Antibody Fv design against a Vibrio OmpR/PhoB-type domain

The target was an OmpR/PhoB-type domain-containing protein from Vibrio, possibly just one domain of it. The site centred on a helix and the loop following it, together with nearby strands and a second helix. Every structure and binding outcome described here was computed rather than measured.

Target sequence: MNNEIYLGDLTLDTETRNITNKQGNKIHLRPHLFAVLCLLLENPGQPVPRKDIVSVCWDNQPMPTQALTNVVYYLRNVFIRLRVSNIKIVTIPRYGYTLFIIPNTDERDRLASEKHPKASTQQLSSAHSGE

Starting Fv: VH: QVQLQESGPGLVKPSETLSLTCTVSGSSISGDLWHWVRQPPGKGLEGLGVITPNDVTYYNSALMSRVTISKDNSKSQVSLKMSSLTAADTAVYYCARYSASEGKAVWGQGTTVTVSS VL: DIQMTQSPSSLSASLGDRVTISCSASQGLSFLANWYQQKPDGTVKLLIYYAKNLQSGVPSRFSGSGSGTDYTLTISSLQPEDIATYYCQQRIQGLPTFGGGTKLEIK

Here is the predicted structure of the unmutated complex.
């Protein structure tokens, strides 16, 4: 049974809660990190209100004031440690968080090459380090 | 309140391209996830794809070569195009909005498309 | 794409019965399974989101449970208006995939 979810260049194993990059580097996600990531993945590009993330991922249990902020901080560090720049979590001030998965140049070039095999060597210089 | 209405041709010939429009009233469309879902006669629901607020699309892998979803924020319209139609594409086609707030989903009434000579 | 396997495909029960419908996902969903009701006229509405949360306006006789790959929809006391087809669903990356459906009939 395939337990893997693909996040651009990352693979998330939902049974083990491991996230792996193309190079095979693997990081284990604690339950709250995993739950928050999955909830954000269900709503790509759409802000998810803080209250809904807490309600779903903490099951309305009491939690430290900074718990969600800390989870988001750790998730951002996971992407940095796995050297992935086309996935980011954006803070929407006083509201919540949005996860973006931005298609990279290699994916577009691969699809274009399958149809028209002229190789484009001009990489997108759109790798802006935004947060 | 948000209302969704699908529109398009009821009868389409094989090999042609289906074009459907979902007209949204009662809200802007720019900030939500917009889905197309179909249901062949006597069968279950089949997701076709989604367009996100930043215009990224994800498609059903079995159909992705034939399906295009787009939106026009100024007209409050979400569109589906499906090429190379066959009789197997006969179905009721629904559009749906998903909002992350409170897990709320709103569906249109659906529009019947028959693919026949 | 994540596949959802639903059982049973059809179910016949008496008024007042407790009804249980099962759904299994090909990948773990971390509570992100949803349940929809489709009435005989084709109208589709959300019943349960994120495994166990009741959508506004849905009667409390409906409940959901589960985690990981296995999810359950329960109707505690079947009513005549519950004649419908029920679908489980996931939307990771926004892309919906549905179970095959469970057609519920009343004896």
């Amino acid at each position: 049974m395939n337990n893997e979810i693909y996040l651009g260049d990352l693979t998330l194993d939902t049974e083990t809660r491991n996230i792996t990059n193309k190079q095979g580097n693997k990081i284990h996600l604690r339950p709250h990190l995993f739950a928050v990531l999955c909830l954000l993945l269900e709503n790509p590009g759409q802000p998810v209100p803080r209250k809904d993330i807490v309600s779903v991922c903490w099951d309305n249990q009491p939690m430290p004031t900074q718990a969600l902020t800390n989870v988001v901080y750790y998730l951002r560090n996971v992407f940095i440690r796995l050297r992935v720049s086309n996935i980011k979590i954006v803070t929407i001030p006083r509201y919540g968080y949005t996860l973006f998965i931005i298609p990279n140049t290699d994916e577009r070039d691969r699809l274009a090459s399958e149809k028209h095999p002229k190789a484009s060597t001009q990489q997108l210089s759109s790798a802006h380090s935004g947060e | 309140q948000v209302q969704l209405q699908e529109s398009g041709p009821g009868l389409v010939k094989p090999s042609e391209t289906l074009s459907l429009t979902c007209t949204v009233s009662g809200s802007s469309i720019s900030g939500d996830l917009w889905h197309w879902v179909r249901q062949p006669p006597g069968k279950g629901l089949e997701g076709l794809g989604v367009i996100t607020p930043n215009d990224v699309t994800y498609y059903n892998s079995a159909l992705m070569s034939r399906v295009t979803i787009s939106k026009d924020n100024s007209k409050s319209q979400v569109s589906l195009k499906m090429s190379s139609l066959t009789a197997a594409d006969t179905a009721v086609y629904y559009c749906a909005r998903y909002s992350a707030s409170e897990g709320k989903a709103v569906w249109g009434q659906g529009t019947t498309v028959t693919v026949s000579s | 794409d994540i596949q959802m396997t639903q059982s049973p495909s059809s179910l016949s029960a008496s008024l007042g019965d407790r009804v249980t419908i099962s759904c299994s996902a090909s990948q773990g969903l971390s509570f992100l399974a949803n349940w929809y009701q489709q009435k005989p006229d084709g109208t589709v509405k959300l019943l349960i989101y994120y495994a166990k949360n009741l959508q506004s306006g849905v009667p409390s006789r409906f409940s959901g449970s589960g985690s990981g790959t296995d999810y359950t929809l329960t109707i505690s006391s079947l009513q005549p208006e519950d004649i419908a087809t029920y679908y489980c669903q996931q939307r990771i990356q926004g892309l919906p995939t549905f179970g095959g459906g469970t057609k519920l009939e009343i004896k």

HC and LC mark the binder's heavy and light chains, each numbered sequentially. Initially, the HC loops gathered around target P44 and Q46, while the LC covered target I5 and the helix carrying target C38, L39 and E42. Each candidate was built from and compared with the best design so far, called the reference.

Changing L to N at HC position 33, in CDR-H1, was predicted to be neutral and was not kept. Leucine had rested against target N43 and P44, whereas asparagine touched target Q46 and hydrogen bonded to the P44 backbone. That bond may have offset the loss of hydrogen bonds from HC G31 and D32 to target Q46.

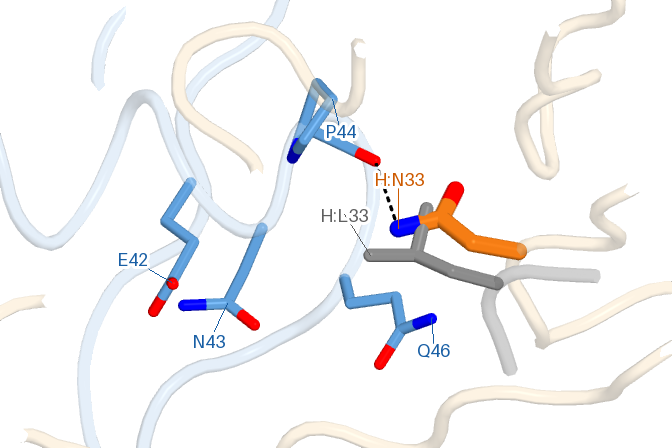
HC position 33, L (gray) to N (orange), with target E42, N43, P44 and Q46 in blue. In every panel, a dashed line is a polar contact in that particular model; the description keeps to bonds found in a majority of the models.

With N to K at LC position 53, in CDR-L2, predicted binding was improved. Asparagine had made no consistent contact, but lysine hydrogen bonded to target S55, probably because its longer side chain could reach that helix. This candidate became the reference.

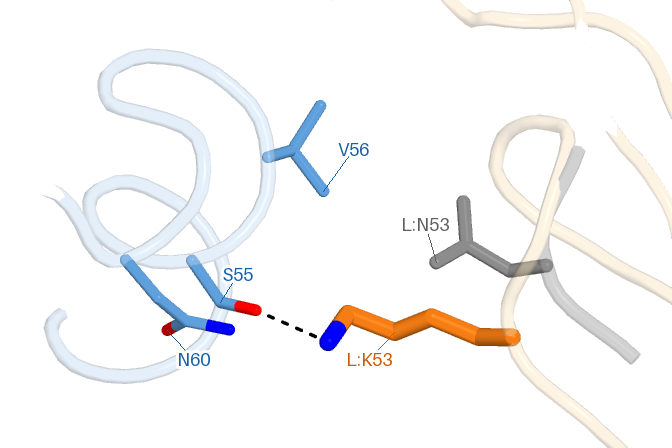
N to K at LC position 53, with target S55, V56 and N60.

Computed binding went down sharply with I to F at LC position 92, in CDR-L3. Isoleucine had nestled against target I5 and L41; phenylalanine met I5, T14 and C38. The Fv moved, and its losses included the LC G28 hydrogen bond to target T14. The ring was perhaps too bulky for the original fit.

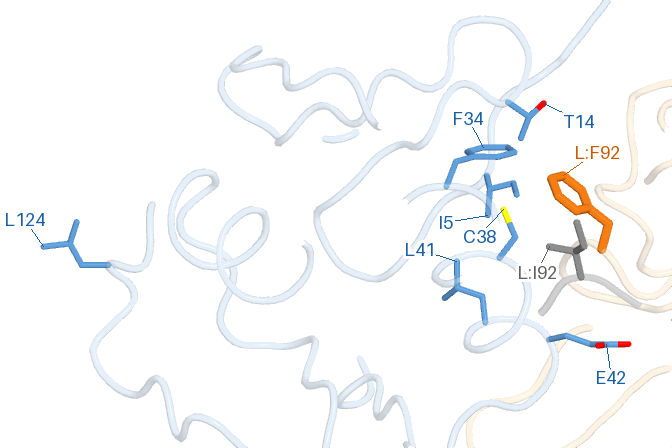
I to F at LC position 92, with target I5, T14, C38 and L41.

A to I at HC position 100, in CDR-H3, was predicted to be strongly deleterious. Both residues touched target N43 and Q46. Isoleucine also reached target V48, but the pose changed and the backbone hydrogen bond to Q46 disappeared. A small side chain probably let the backbone approach closely enough to bond.

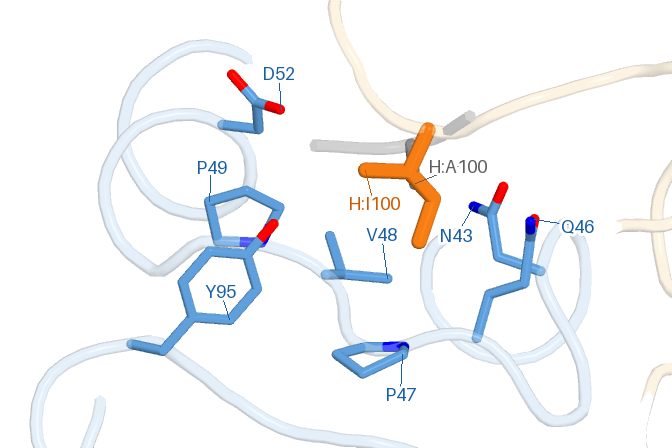
A to I at HC position 100, with target N43, Q46 and V48.

The candidate with G to K at LC position 94, in CDR-L3, underperformed in silico. Glycine had only grazed target L41, E42 and P44. Lysine hydrogen bonded to the L41 backbone, but in the altered pose HC T52 left target P44 and LC R91 lost its bond to the target E42 backbone. There may have been little room for a long side chain.

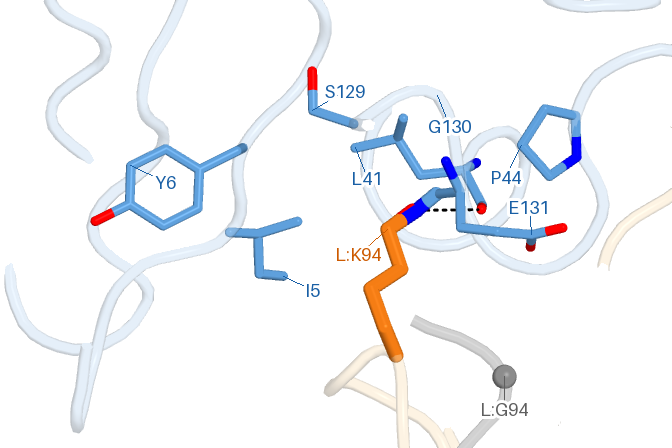
G to K at LC position 94, with the old binder overlaid on the new pose near target L41 and P44.

Predicted binding was reduced by L to T at HC position 33. Threonine exchanged leucine's packing against target N43 and P44 for a hydrogen bond to Q46. HC G31 and D32 again lost their bonds to target Q46, and this replacement apparently compensated less well than asparagine.

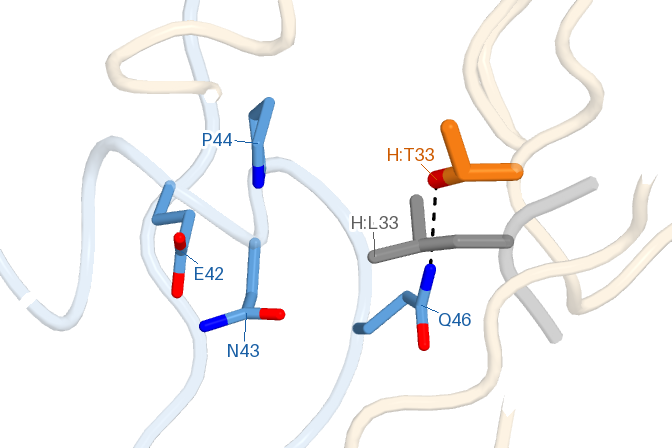
L to T at HC position 33, with target N43, P44 and Q46.

L to H at HC position 33 greatly reduced predicted binding. Histidine still touched target N43 and P44, but the Fv shifted, separating HC T52 from target P44 and HC N54 from target F100. The HC Y98 backbone bond to target Q46 also broke. The rigid ring may have fitted only by displacing its neighbours.

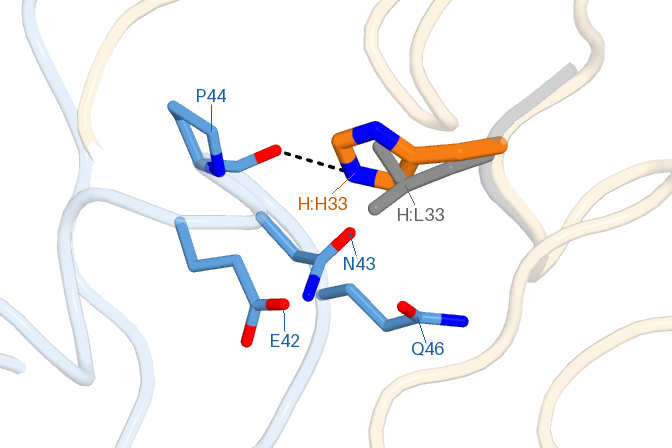
L to H at HC position 33, with target N43, P44 and Q46.

With L to M at HC position 33, computed binding went down. Methionine lay against target P44 and Q46 rather than N43 and P44. The pose moved, costing the HC G31 and D32 bonds to target Q46 and the LC R91 bond to target N43. Hydrophobicity alone seemed insufficient to replace leucine.

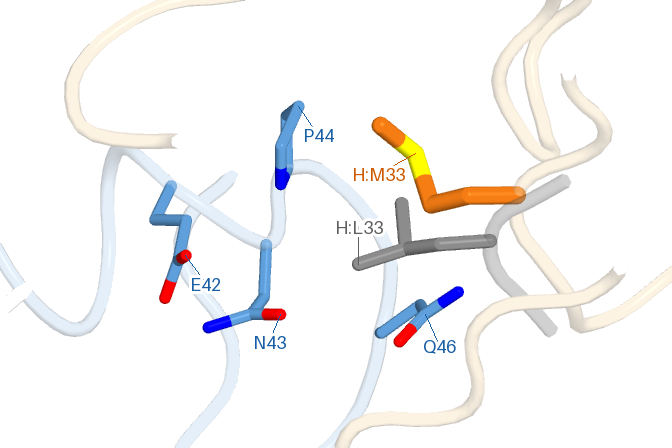
L to M at HC position 33, with target N43, P44 and Q46.

Y to F at LC position 50, in CDR-L2, was predicted to be deleterious. Phenylalanine retained the packing against target L39 and V56 and added D52. The tyrosine hydroxyl had shown no hydrogen bond to the target, so the contacts left this result unexplained.

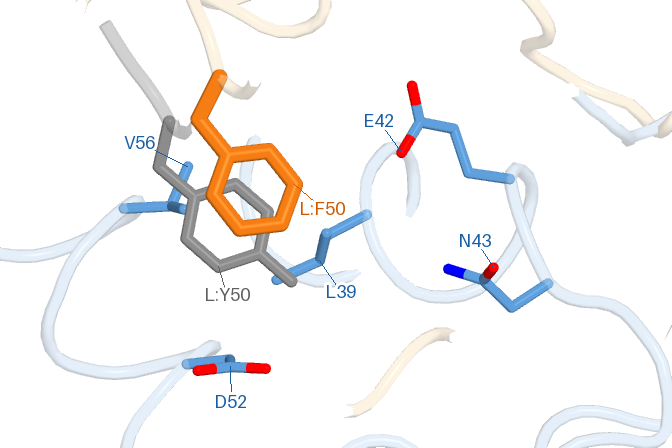
Y to F at LC position 50, with target L39, D52 and V56.

The candidate carrying R to Y at LC position 91, in CDR-L3, underperformed severely in silico. Arginine had lain against target E42, forming a salt bridge with it and hydrogen bonds to its backbone and to target N43. The candidate could not be placed reliably, but an uncharged tyrosine could not have preserved the salt bridge.

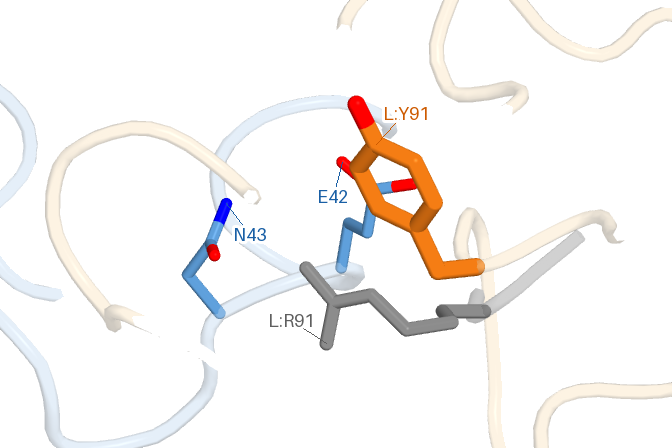
R to Y at LC position 91, overlaid on the earlier pose beside target E42 and N43.

Q to L at LC position 93, in CDR-L3, was predicted to be beneficial. Glutamine's hydrogen bond to the target Y6 backbone gave way to leucine packing against target I5, while the backbone-to-backbone bond with target L41 survived. As the Fv resettled, HC L33 reached target Q46 and LC Y50 reached target D52, though LC G28 lost its bond to target T14. Covering the hydrophobic target I5 plausibly outweighed the lost bonds. This candidate, which retained LC K53, became the reference.

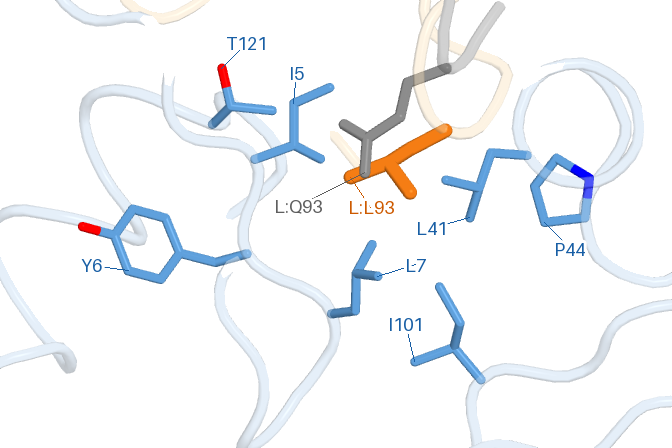
Q to L at LC position 93, with target I5, Y6 and L41.

Computed binding fell steeply with L to S at LC position 93. Serine merely brushed target N2 and I5, lacking both leucine's packing and its backbone bond to target L41. The pose changed, and HC P53, N54 and Y98 lost contacts too. Serine was probably too short to hold this loop as leucine or glutamine had.

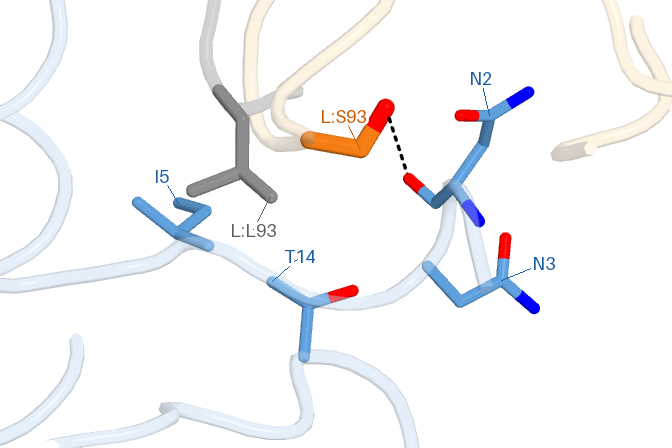
L to S at LC position 93, with the old binder overlaid on the new pose near target N2 and I5.

R to Y at LC position 91, now tried alongside LC L93, again greatly reduced predicted binding. Arginine had held the same contacts with target E42 and N43, and tyrosine again yielded no trustworthy pose. The new leucine apparently could not make up for that polar network.

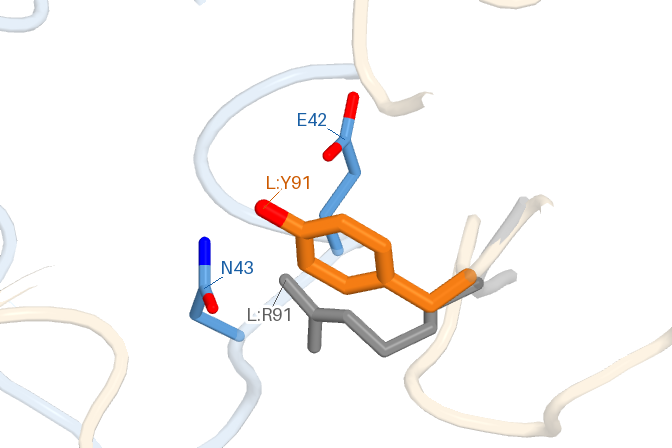
R to Y at LC position 91, superposed on the earlier pose with target E42 and N43.

S to D at HC position 99, in CDR-H3, underperformed in silico. Neither residue did more than skim target Q46, so direct contacts offered no explanation. The effect may have been indirect: the Fv moved, HC G31 and A100 lost contacts with target Q46, and LC R91 lost its bond to the target E42 backbone.

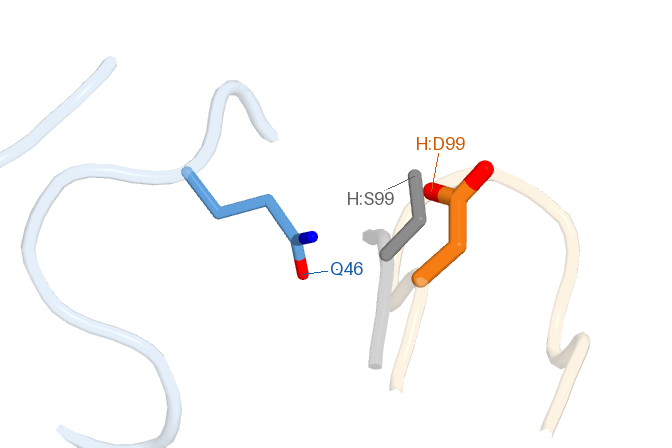
S to D at HC position 99, with target Q46.

After Y to S at HC position 59, in CDR-H2, predicted binding was essentially unchanged. Neither residue engaged the target consistently, which probably explained the tolerance. The reference stayed as it was.

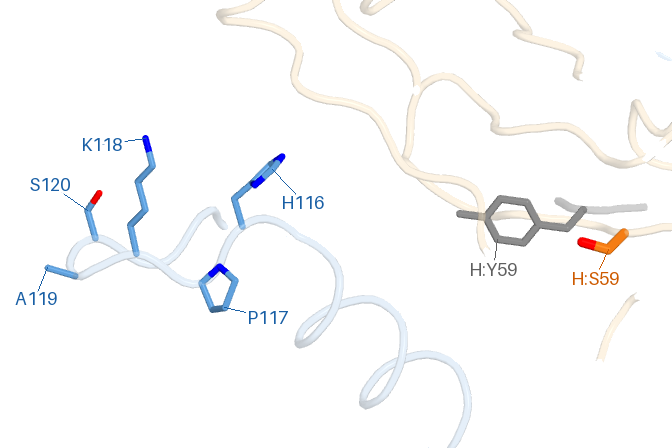
Y to S at HC position 59, with target H116 through S120.

The best design carried two changes, N to K at LC position 53 and Q to L at LC position 93. It far outperformed the starting Fv in silico, and its interface was predicted with confidence.

Final Fv: VH: QVQLQESGPGLVKPSETLSLTCTVSGSSISGDLWHWVRQPPGKGLEGLGVITPNDVTYYNSALMSRVTISKDNSKSQVSLKMSSLTAADTAVYYCARYSASEGKAVWGQGTTVTVSS VL: DIQMTQSPSSLSASLGDRVTISCSASQGLSFLANWYQQKPDGTVKLLIYYAKKLQSGVPSRFSGSGSGTDYTLTISSLQPEDIATYYCQQRILGLPTFGGGTKLEIK

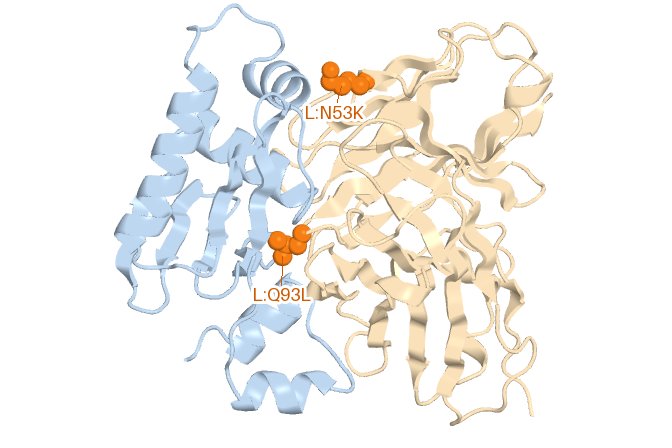
The final complex, with the target pale blue, the binder pale orange and the changed side chains as orange spheres.

Overall, the predictions favored a polar core with closely fitted hydrophobic packing around it. Target E42 and N43 were best served by arginine at LC 91, and target Q46 by hydrogen bonds from HC D32 and the backbones of HC G31, Y98 and A100. Around target I5, the preference was for branched aliphatic residues, LC I92 and L93. A long hydrogen bond donor, LC K53, suited target S55, and tyrosine was preferred to phenylalanine at LC 50. Beside target P44, HC 33 accepted leucine or asparagine, but fared worse with threonine, methionine or histidine.

The predictions argued against extra bulk at HC 100, LC 92 and LC 94, tyrosine at LC 91, serine at LC 93 and aspartate at HC 99. A new local contact seldom helped when it came at the cost of the hydrogen bonds to target E42, N43 or Q46.